The target is an EthD domain-containing protein from Hypocreomycetidae, possibly a single domain of a longer chain. The site is mainly helical, with a partly hydrophobic patch beside a charged region that extends into nearby loops and a strand.

Target sequence: MKLPTVACLAKAGVKMLLFARRRQDLSPAEFRDYYENHHMPLLRNLSGKVFPCSHERSYVVRDGPDFLAKVVLGEQADFEYDSMAILTWKDQRHFEATFALYGNEDVGKAIREDEAKFTEWGKAVIVA

The binder was a 119-residue nanobody, starting from: QVQLVESGGGLVQAGGSLRLSCGASGTTYSFELMGWYRQASGKQRELVASIYSFGVAIYADSVKGRFTISRDNAKNTVYLQMNSLKPEDTAVYYCKASERRGREVYDYWGQGTQVTVSS

Modelled complex:
């Protein structure tokens, strides 16, 4: 498969939400620091040319001493995750190329091992 | 206890086709990846094809355009349609499934099925 040159000037063809729950021995600040300053650089390096057009992270505000979510509507149980990211790809072929690379045993293992350093779980879904 | 059962191997002439199937039992979890590896005599086991539960497939360069992987999530079954077979495709073909439980990934392997392609 020929890898696309990424030109993300137009509306995204594929969009994905990615939720992650922090490892419970980490504070929200430690989770964010690792994600931004360690995991994202690793992911960019491993992904190379197939890196998503954008990987925009948002973090649930948990600045009280018990790290409860700052809920506006709903209940604490609705916000088990610590981050939500919006990932975008140029088109379906770009998306498939990314996941084909991540399905390589060596690349996939490196990503999973790094995720284990700061997350309890991750969940992802394609959105319109 | 997860068990993977392969079927569909055999002897076929060059240019022919075979369809491998691998069914999984013993788990209620969906497998993240299911796929096929092969090992020719005296060689290391190599990836042939794998497929995510959401349908994205990965192929070795040597089989692209000739082999098609598919899966049926409801039956926990993966298929490999092998067309335009060549003698160099001769190998034992192993089914592999990867199950994610939280942060842990468990790999499971089948017993293998022999594919022999004669000239």
């Amino acid at each position: 498969m020929k890898l696309p040159t990424v030109a993300c000037l137009a509306k995204a063809g594929v969009k994905m939400l990615l939720f992650a729950r922090r490892r419970q021995d980490l504070s929200p600040a430690e989770f964010r620091d690792y994600y931004e300053n360690h995991h994202m650089p690793l992911l960019r390096n491993l992904s190379g040319k197939v890196f998503p057009c954008s990987h925009e992270r948002s973090y649930v505000v948990r600045d009280g001493p018990d790290f409860l979510a700052k809920v506006v509507l709903g209940e604490q149980a609705d916000f088990e995750y610590d981050s939500m990211a919006i990932l975008t790809w140029k088109d379906q072929r770009h998306f498939e190329a990314t996941f084909a690379l991540y399905g390589n045993e060596d690349v996939g293992k490196a990503i999973r091992e790094d995720e284990a350093k700061f997350t309890e779980w991750g969940k992802a879904v394609i959105v319109a | 206890q997860v068990q993977l059962v392969e079927s569909g191997g055999g002897l076929v002439q060059a240019g022919g086709s075979l369809r491998l199937s691998c069914g999984a039992s013993g788990t209620t979890y969906s497998f993240e990846l299911m796929g096929w590896y092969r090992q020719a005599s005296g060689k290391q086991r190599e990836l042939v094809a794998s497929i995510y539960s959401f349908g994205v497939a990965i192929y070795a360069d040597s089989v692209k355009g000739r082999f098609t992987i598919s899966r049926d999530n409801a039956k926990n079954t993966v298929y490999l349609q092998m067309n335009s077979l060549k003698p160099e495709d001769t190998a034992v073909y192993y089914c592999k499934a990867s199950e994610r439980r939280g942060r842990e990934v468990y790999d499971y392997w089948g017993q293998g099925t022999q594919v022999t392609v004669s000239s």

Numbering is sequential along each chain, without an antibody scheme. All structures and binding effects here came from prediction, so they are plausible estimates rather than measurements.

Initially, the binder's CDR2 covered target F95, E96, F99, A100 and G103. Binder Y37 and K96 met target E105, while CDR3 reached target R112, E115 and the stretch around E120. Each variant was built on and compared with the current lead, the best design up to that point.

## Variant 1: V56R

Binder V56, in CDR2, packed against target E96. Arginine here was predicted to be severely damaging, and the nanobody could no longer be placed reliably. Despite the nearby negative charge, a long, charged side chain may fit this spot poorly.

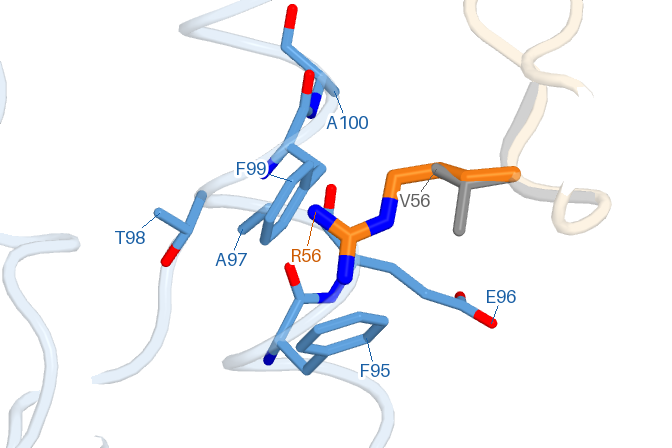
V56R overlaid on the earlier pose near target E96 and F99, with the old side chain gray, the new one orange and target residues blue. The close-ups each come from a single predicted structure, whose polar contacts are dashed; the text follows the consensus of the predictions, so the two can differ.

## Variant 2: R100W

In CDR3, binder R100 lay against target R112, putting like charges close together. The tryptophan variant underperformed in silico. W100 found no lasting contact, and binder R103 lost its hydrogen bond to target T119. Any relief from repulsion apparently failed to offset those losses.

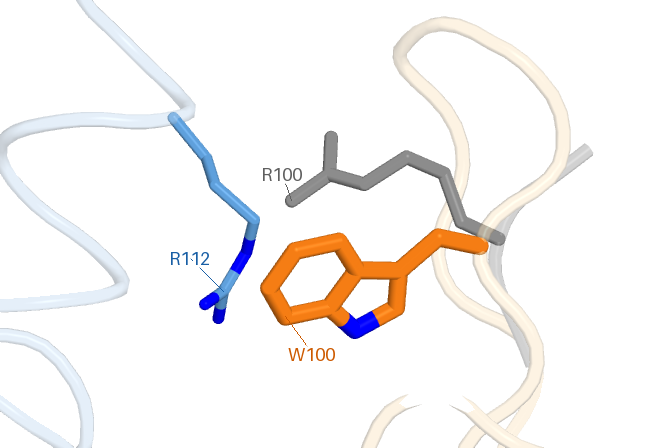
R100W beside target R112.

## Variant 3: V105N

Binder V105, also in CDR3, packed on target R112. With asparagine, predicted affinity increased, and this became the current lead.

N105 kept that packing while its neighbours rearranged. Binder R100 traded its repulsion with target R112 for a salt bridge to target E115. Binder R103 gave up its bonds to target E115 and T119 and came against target R23. A polar amide probably suits this charged surface better than valine, and the new charge pairing may have helped too.

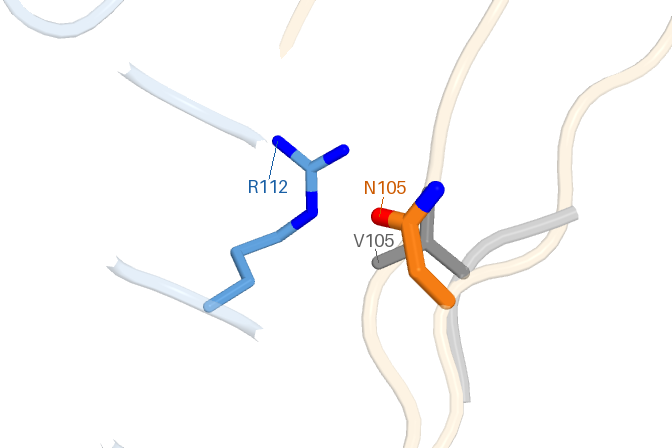
V105N beside target R112.

## Variant 4: I58V and R100E

Binder I58, in CDR2, rested on target A100 and G103, while binder R100 contacted target R112 and E115. Predicted binding was much weaker after both replacements.

V58 kept the same partners, but E100 only grazed target R112, and binder R103 lost its backbone hydrogen bond to target E120. Placing an acid near target E115 is a plausible cause, although the effects were not separated.

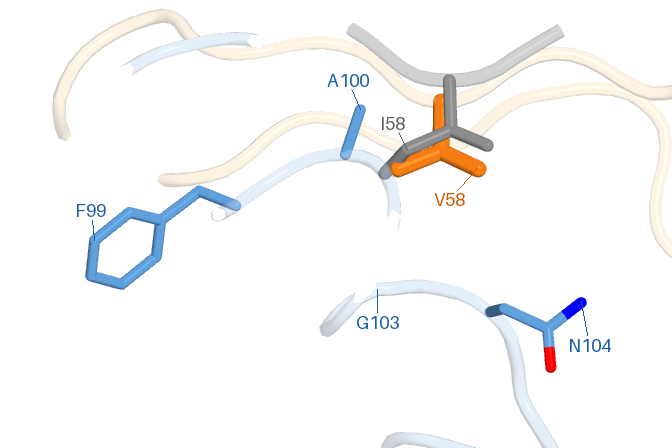
I58V near target A100 and G103.

## Variant 5: R100M and R103F

Binder R100 paired with target E115. Binder R103 packed on target R23, A116, T119 and E120, holding the last through a salt bridge and a backbone hydrogen bond. This variant underperformed badly in silico and yielded no trustworthy pose. Neither new side chain can form a salt bridge, which may explain the loss.

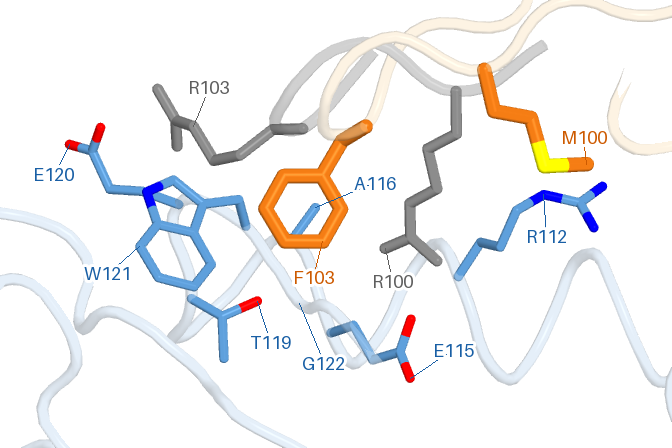
R100M and R103F near target R112, E115 and E120.

## Variant 6: R103D

Here binder R103, the partner of target E120 and close neighbour of target R23, was changed alone. Predicted affinity decreased sharply. D103 made only glancing contact with target A116, T119 and E120. Aspartate is short and would repel the glutamate, suggesting that reach and positive charge mattered more than avoiding target R23.

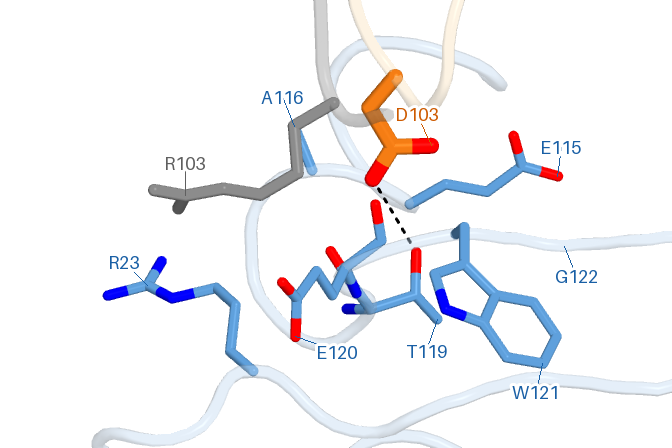
R103D near target R23, A116, T119 and E120.

## Variant 7: I58L and R100H

Binder I58 sat on target A100 and G103, and binder R100 spanned target R112 and E115. The pair of replacements was predicted to be highly damaging.

L58 retained its contacts and H100 still packed on target R112, but the salt bridges to target E115 and E120 both disappeared. Histidine, shorter and mostly neutral, may be a poor substitute, though leucine could share the blame.

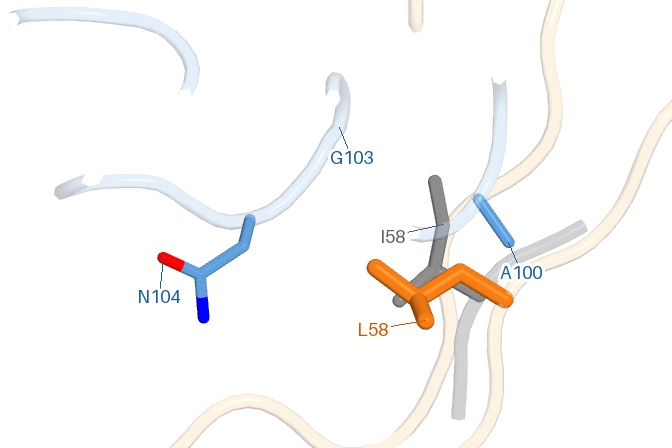
I58L near target A100 and G103.

## Variant 8: E99N

Binder E99, in CDR3, had no persistent contact with the target. Asparagine was predicted to be tolerated, with essentially no change, and the current lead stayed. N99 likewise had no partner, which probably explains the neutral result, although binder R100 added packing on target E115.

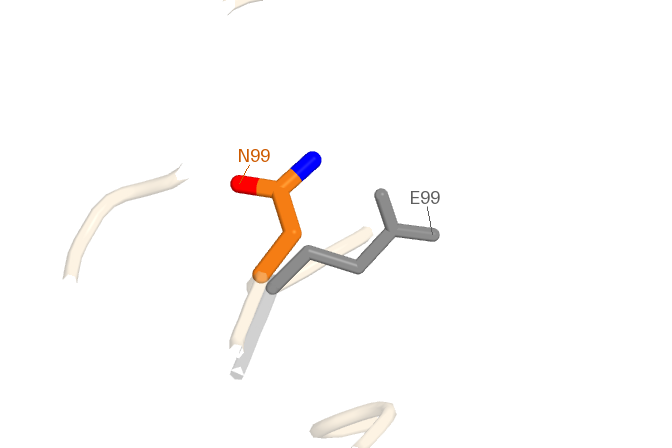
E99N, with no target residue close enough to be drawn.

## Variant 9: F54W

Binder F54, in CDR2, packed against target F95 and F99. With tryptophan, predicted binding was weaker. W54 touched only target F99, so the larger ring system seemingly could not settle against both phenylalanines.

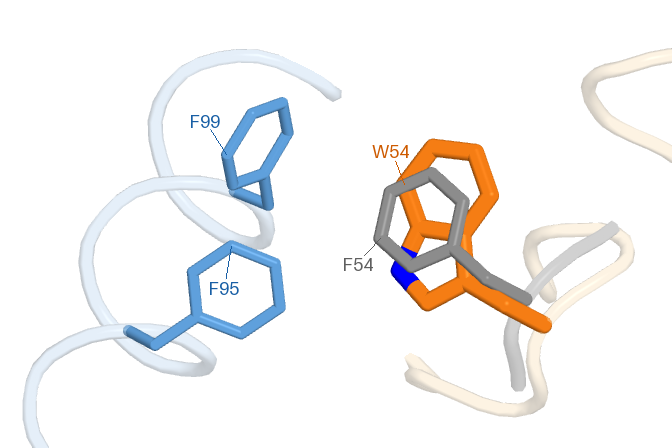
F54W beside target F95 and F99.

## Variant 10: Y52R

Binder Y52, in CDR2, packed on target F99 and G103 and hydrogen-bonded to their backbones. The arginine variant underperformed by a wide margin in silico, and its placement was uncertain. Arginine can donate hydrogen bonds, but probably could not replace an aromatic ring on this uncharged patch.

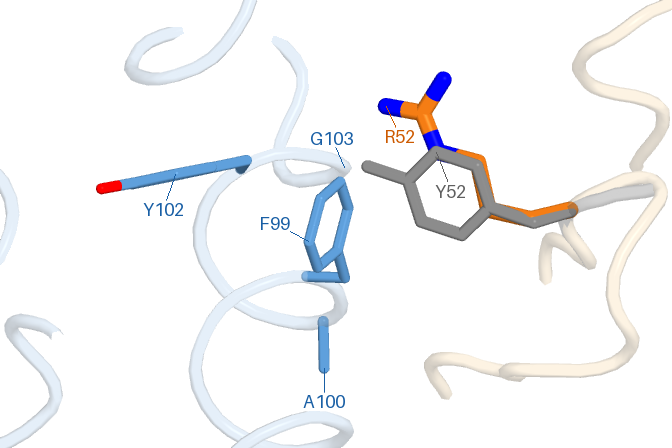
Y52R overlaid on the earlier pose near target F99 and G103.

## Variant 11: Y52S

The same tyrosine, lying over target F99 and G103, was next replaced with serine. Predicted affinity decreased steeply, and no dependable pose emerged. Serine keeps a hydroxyl but likely lacks both the reach to those backbones and the surface for packing.

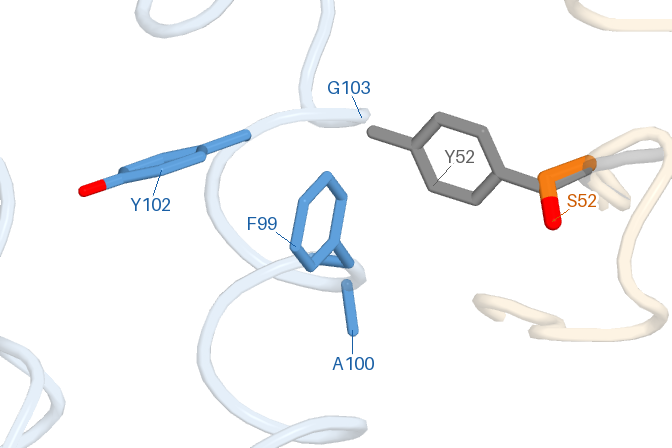
Y52S overlaid on the earlier pose near target F99 and G103.

## Variant 12: V56I and R103Y

Binder V56 touched target E96, while binder R103 held target E120. Together, these replacements made predicted binding far weaker.

I56 added contact with target F95. Y103 packed on target R23 and E120 and hydrogen-bonded to the backbone of target Q24, but could not form a salt bridge. Binder R100 also left target R112 and E115 for A116 and T119. The lost charge pairs may have outweighed the new contacts, although isoleucine's share is unknown.

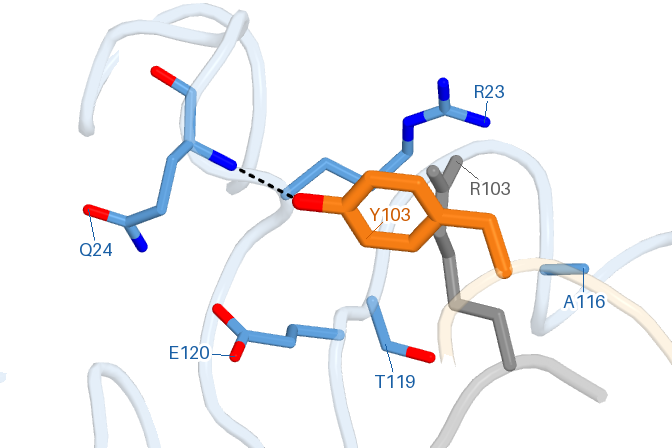
R103Y near target R23, Q24 and E120.

## Variant 13: R100Y

Binder R100, packed on target R112 and paired with target E115, was now replaced alone. Tyrosine was predicted to be damaging. It preserved the packing but lost the salt bridge. Binder R103 also lost its salt bridge to target E120, and binder N105 left target R112, suggesting that R100 helped position the whole loop.

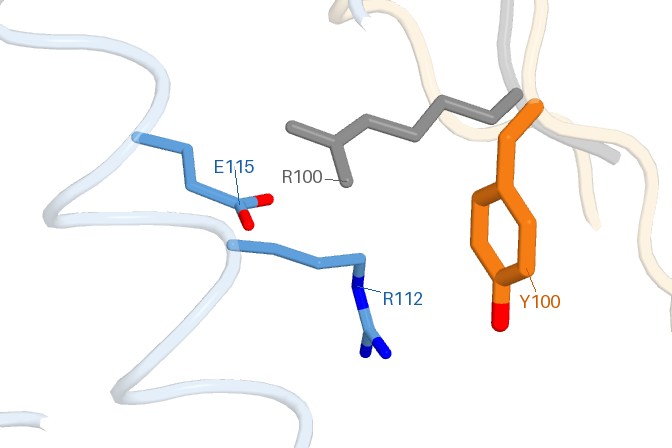
R100Y near target R112 and E115.

## Variant 14: V56H and I58F

Binder V56 and I58 covered target E96, A100 and G103. With rings at both positions, the design underperformed heavily in silico.

The nanobody adopted a different pose. H56 hydrogen-bonded to target D33 and packed on target Y34, while F58 lay against target A29, E30 and D33. One or both rings may have been too bulky for the original site.

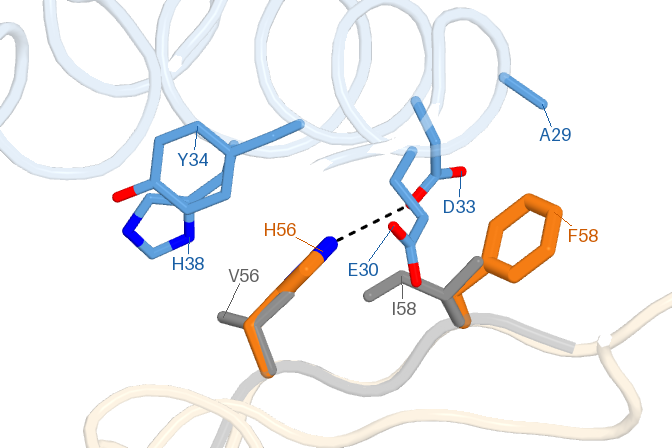
V56H and I58F near target A29, E30, D33 and Y34, with the old binder overlaid on the new pose.

## Variant 15: Y29F and Y52W

Binder Y29, in CDR1, had no regular target contact, while binder Y52 packed and hydrogen-bonded at target F99 and G103. This variant outperformed the current lead in silico and took its place, carrying both replacements forward alongside V105N.

F29 remained out of contact. W52 kept the packing and the backbone hydrogen bond to target F99 and additionally covered target Y102. The hydrogen bond to target G103 was lost, as was binder I58's packing there. Broader aromatic contact is a plausible explanation, but neither replacement was tested alone.

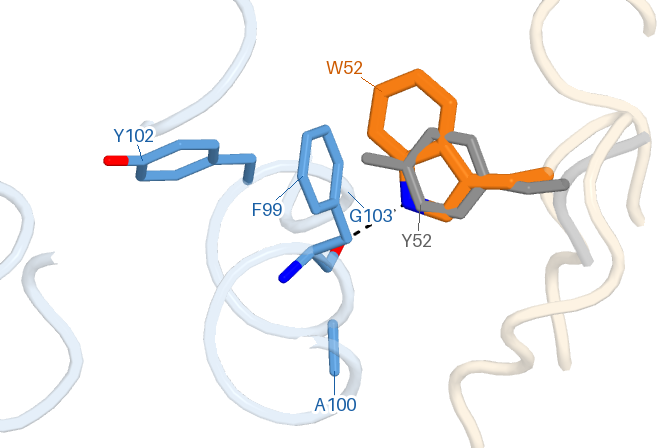
Y52W near target F99, Y102 and G103.

## Variant 16: W52D

Binder W52 lay across target F99, Y102 and G103. Aspartate caused a large decrease in predicted affinity and left the pose unresolved. Like arginine and serine, it lacks the aromatic surface this patch seems to need, and it cannot donate a hydrogen bond to a backbone carbonyl.

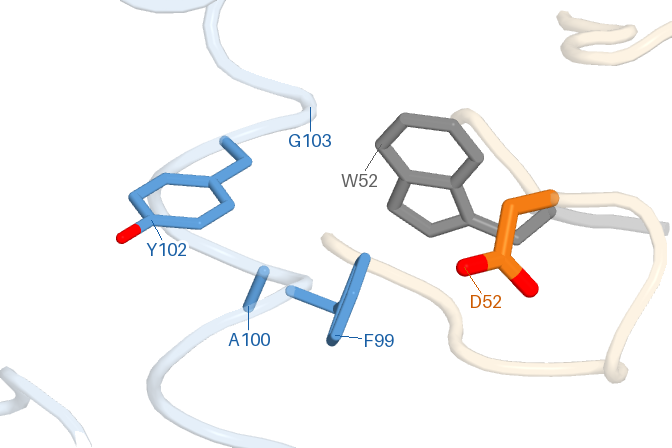
W52D overlaid on the earlier pose near target F99, Y102 and G103.

## Variant 17: G102I

Binder G102, in CDR3, only brushed target E120. Isoleucine was predicted to be strongly damaging. It packed on target E120, but binder R103 lost contact with target A116. That small exchange hardly explains the size of the drop; the loop may need glycine's backbone freedom.

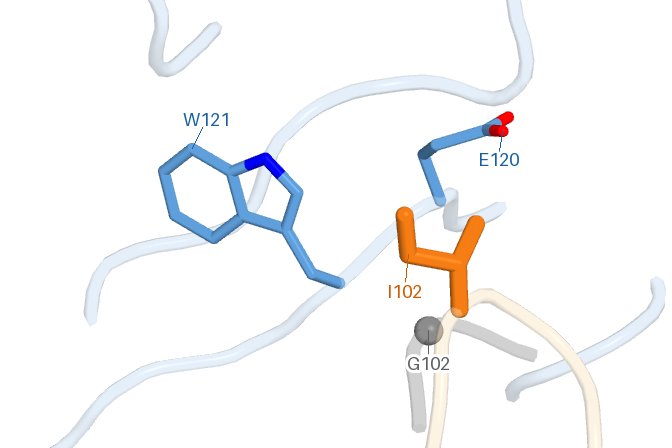
G102I near target E120 and W121.

## Variant 18: E32G and G102L

Binder E32, in CDR1, lightly touched target R112, as binder G102 did target E120. Predicted binding was much weaker with both replaced. Neither new residue held a contact, though binder V56 gained packing on target A100. The result fits a preference for glycine at binder position 102, but removing the acid near target R112 could also have contributed.

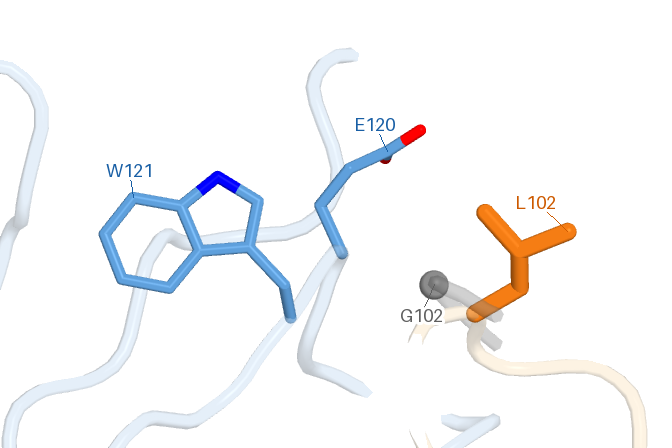
G102L near target E120 and W121.

## What the predictions favor

The best design was variant 15, carrying Y29F, Y52W and V105N. It far outperformed the starting nanobody in silico, with a confidently predicted interface.

Final sequence: QVQLVESGGGLVQAGGSLRLSCGASGTTFSFELMGWYRQASGKQRELVASIWSFGVAIYADSVKGRFTISRDNAKNTVYLQMNSLKPEDTAVYYCKASERRGRENYDYWGQGTQVTVSS

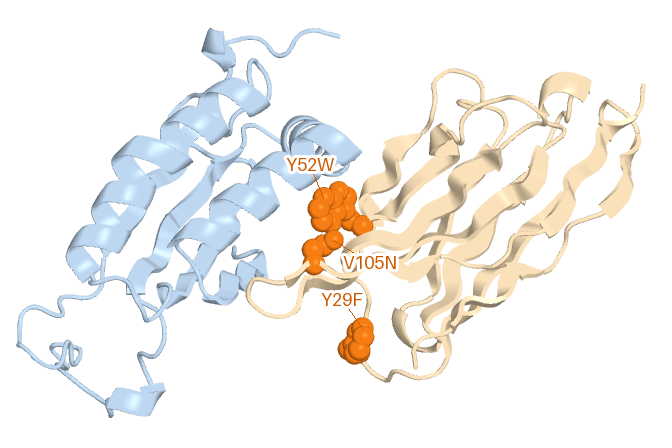
The final complex, with the target pale blue, the binder pale orange and side chains that differ from the start as orange spheres.

On the helical patch, the predictions favor an aromatic hydrogen-bond donor at binder position 52, with tryptophan covering target F99, Y102 and G103 in the best design. They also favor binder F54 against target F95 and F99, and compact aliphatic residues at binder positions 56 and 58, where valine met target E96 and F99 and isoleucine met target A100.

On the charged side, they favor arginines at binder positions 100 and 103, paired with target E115 and E120. Polar binder N105 packed on and hydrogen-bonded to target R112 in the final model. Binder K96 retained its salt bridge to target E105, though it was never varied.

The predictions argue against small or charged residues at binder position 52, extra bulk at 54 through tryptophan or at 56 and 58, replacing either arginine, and large aliphatic side chains in place of binder G102.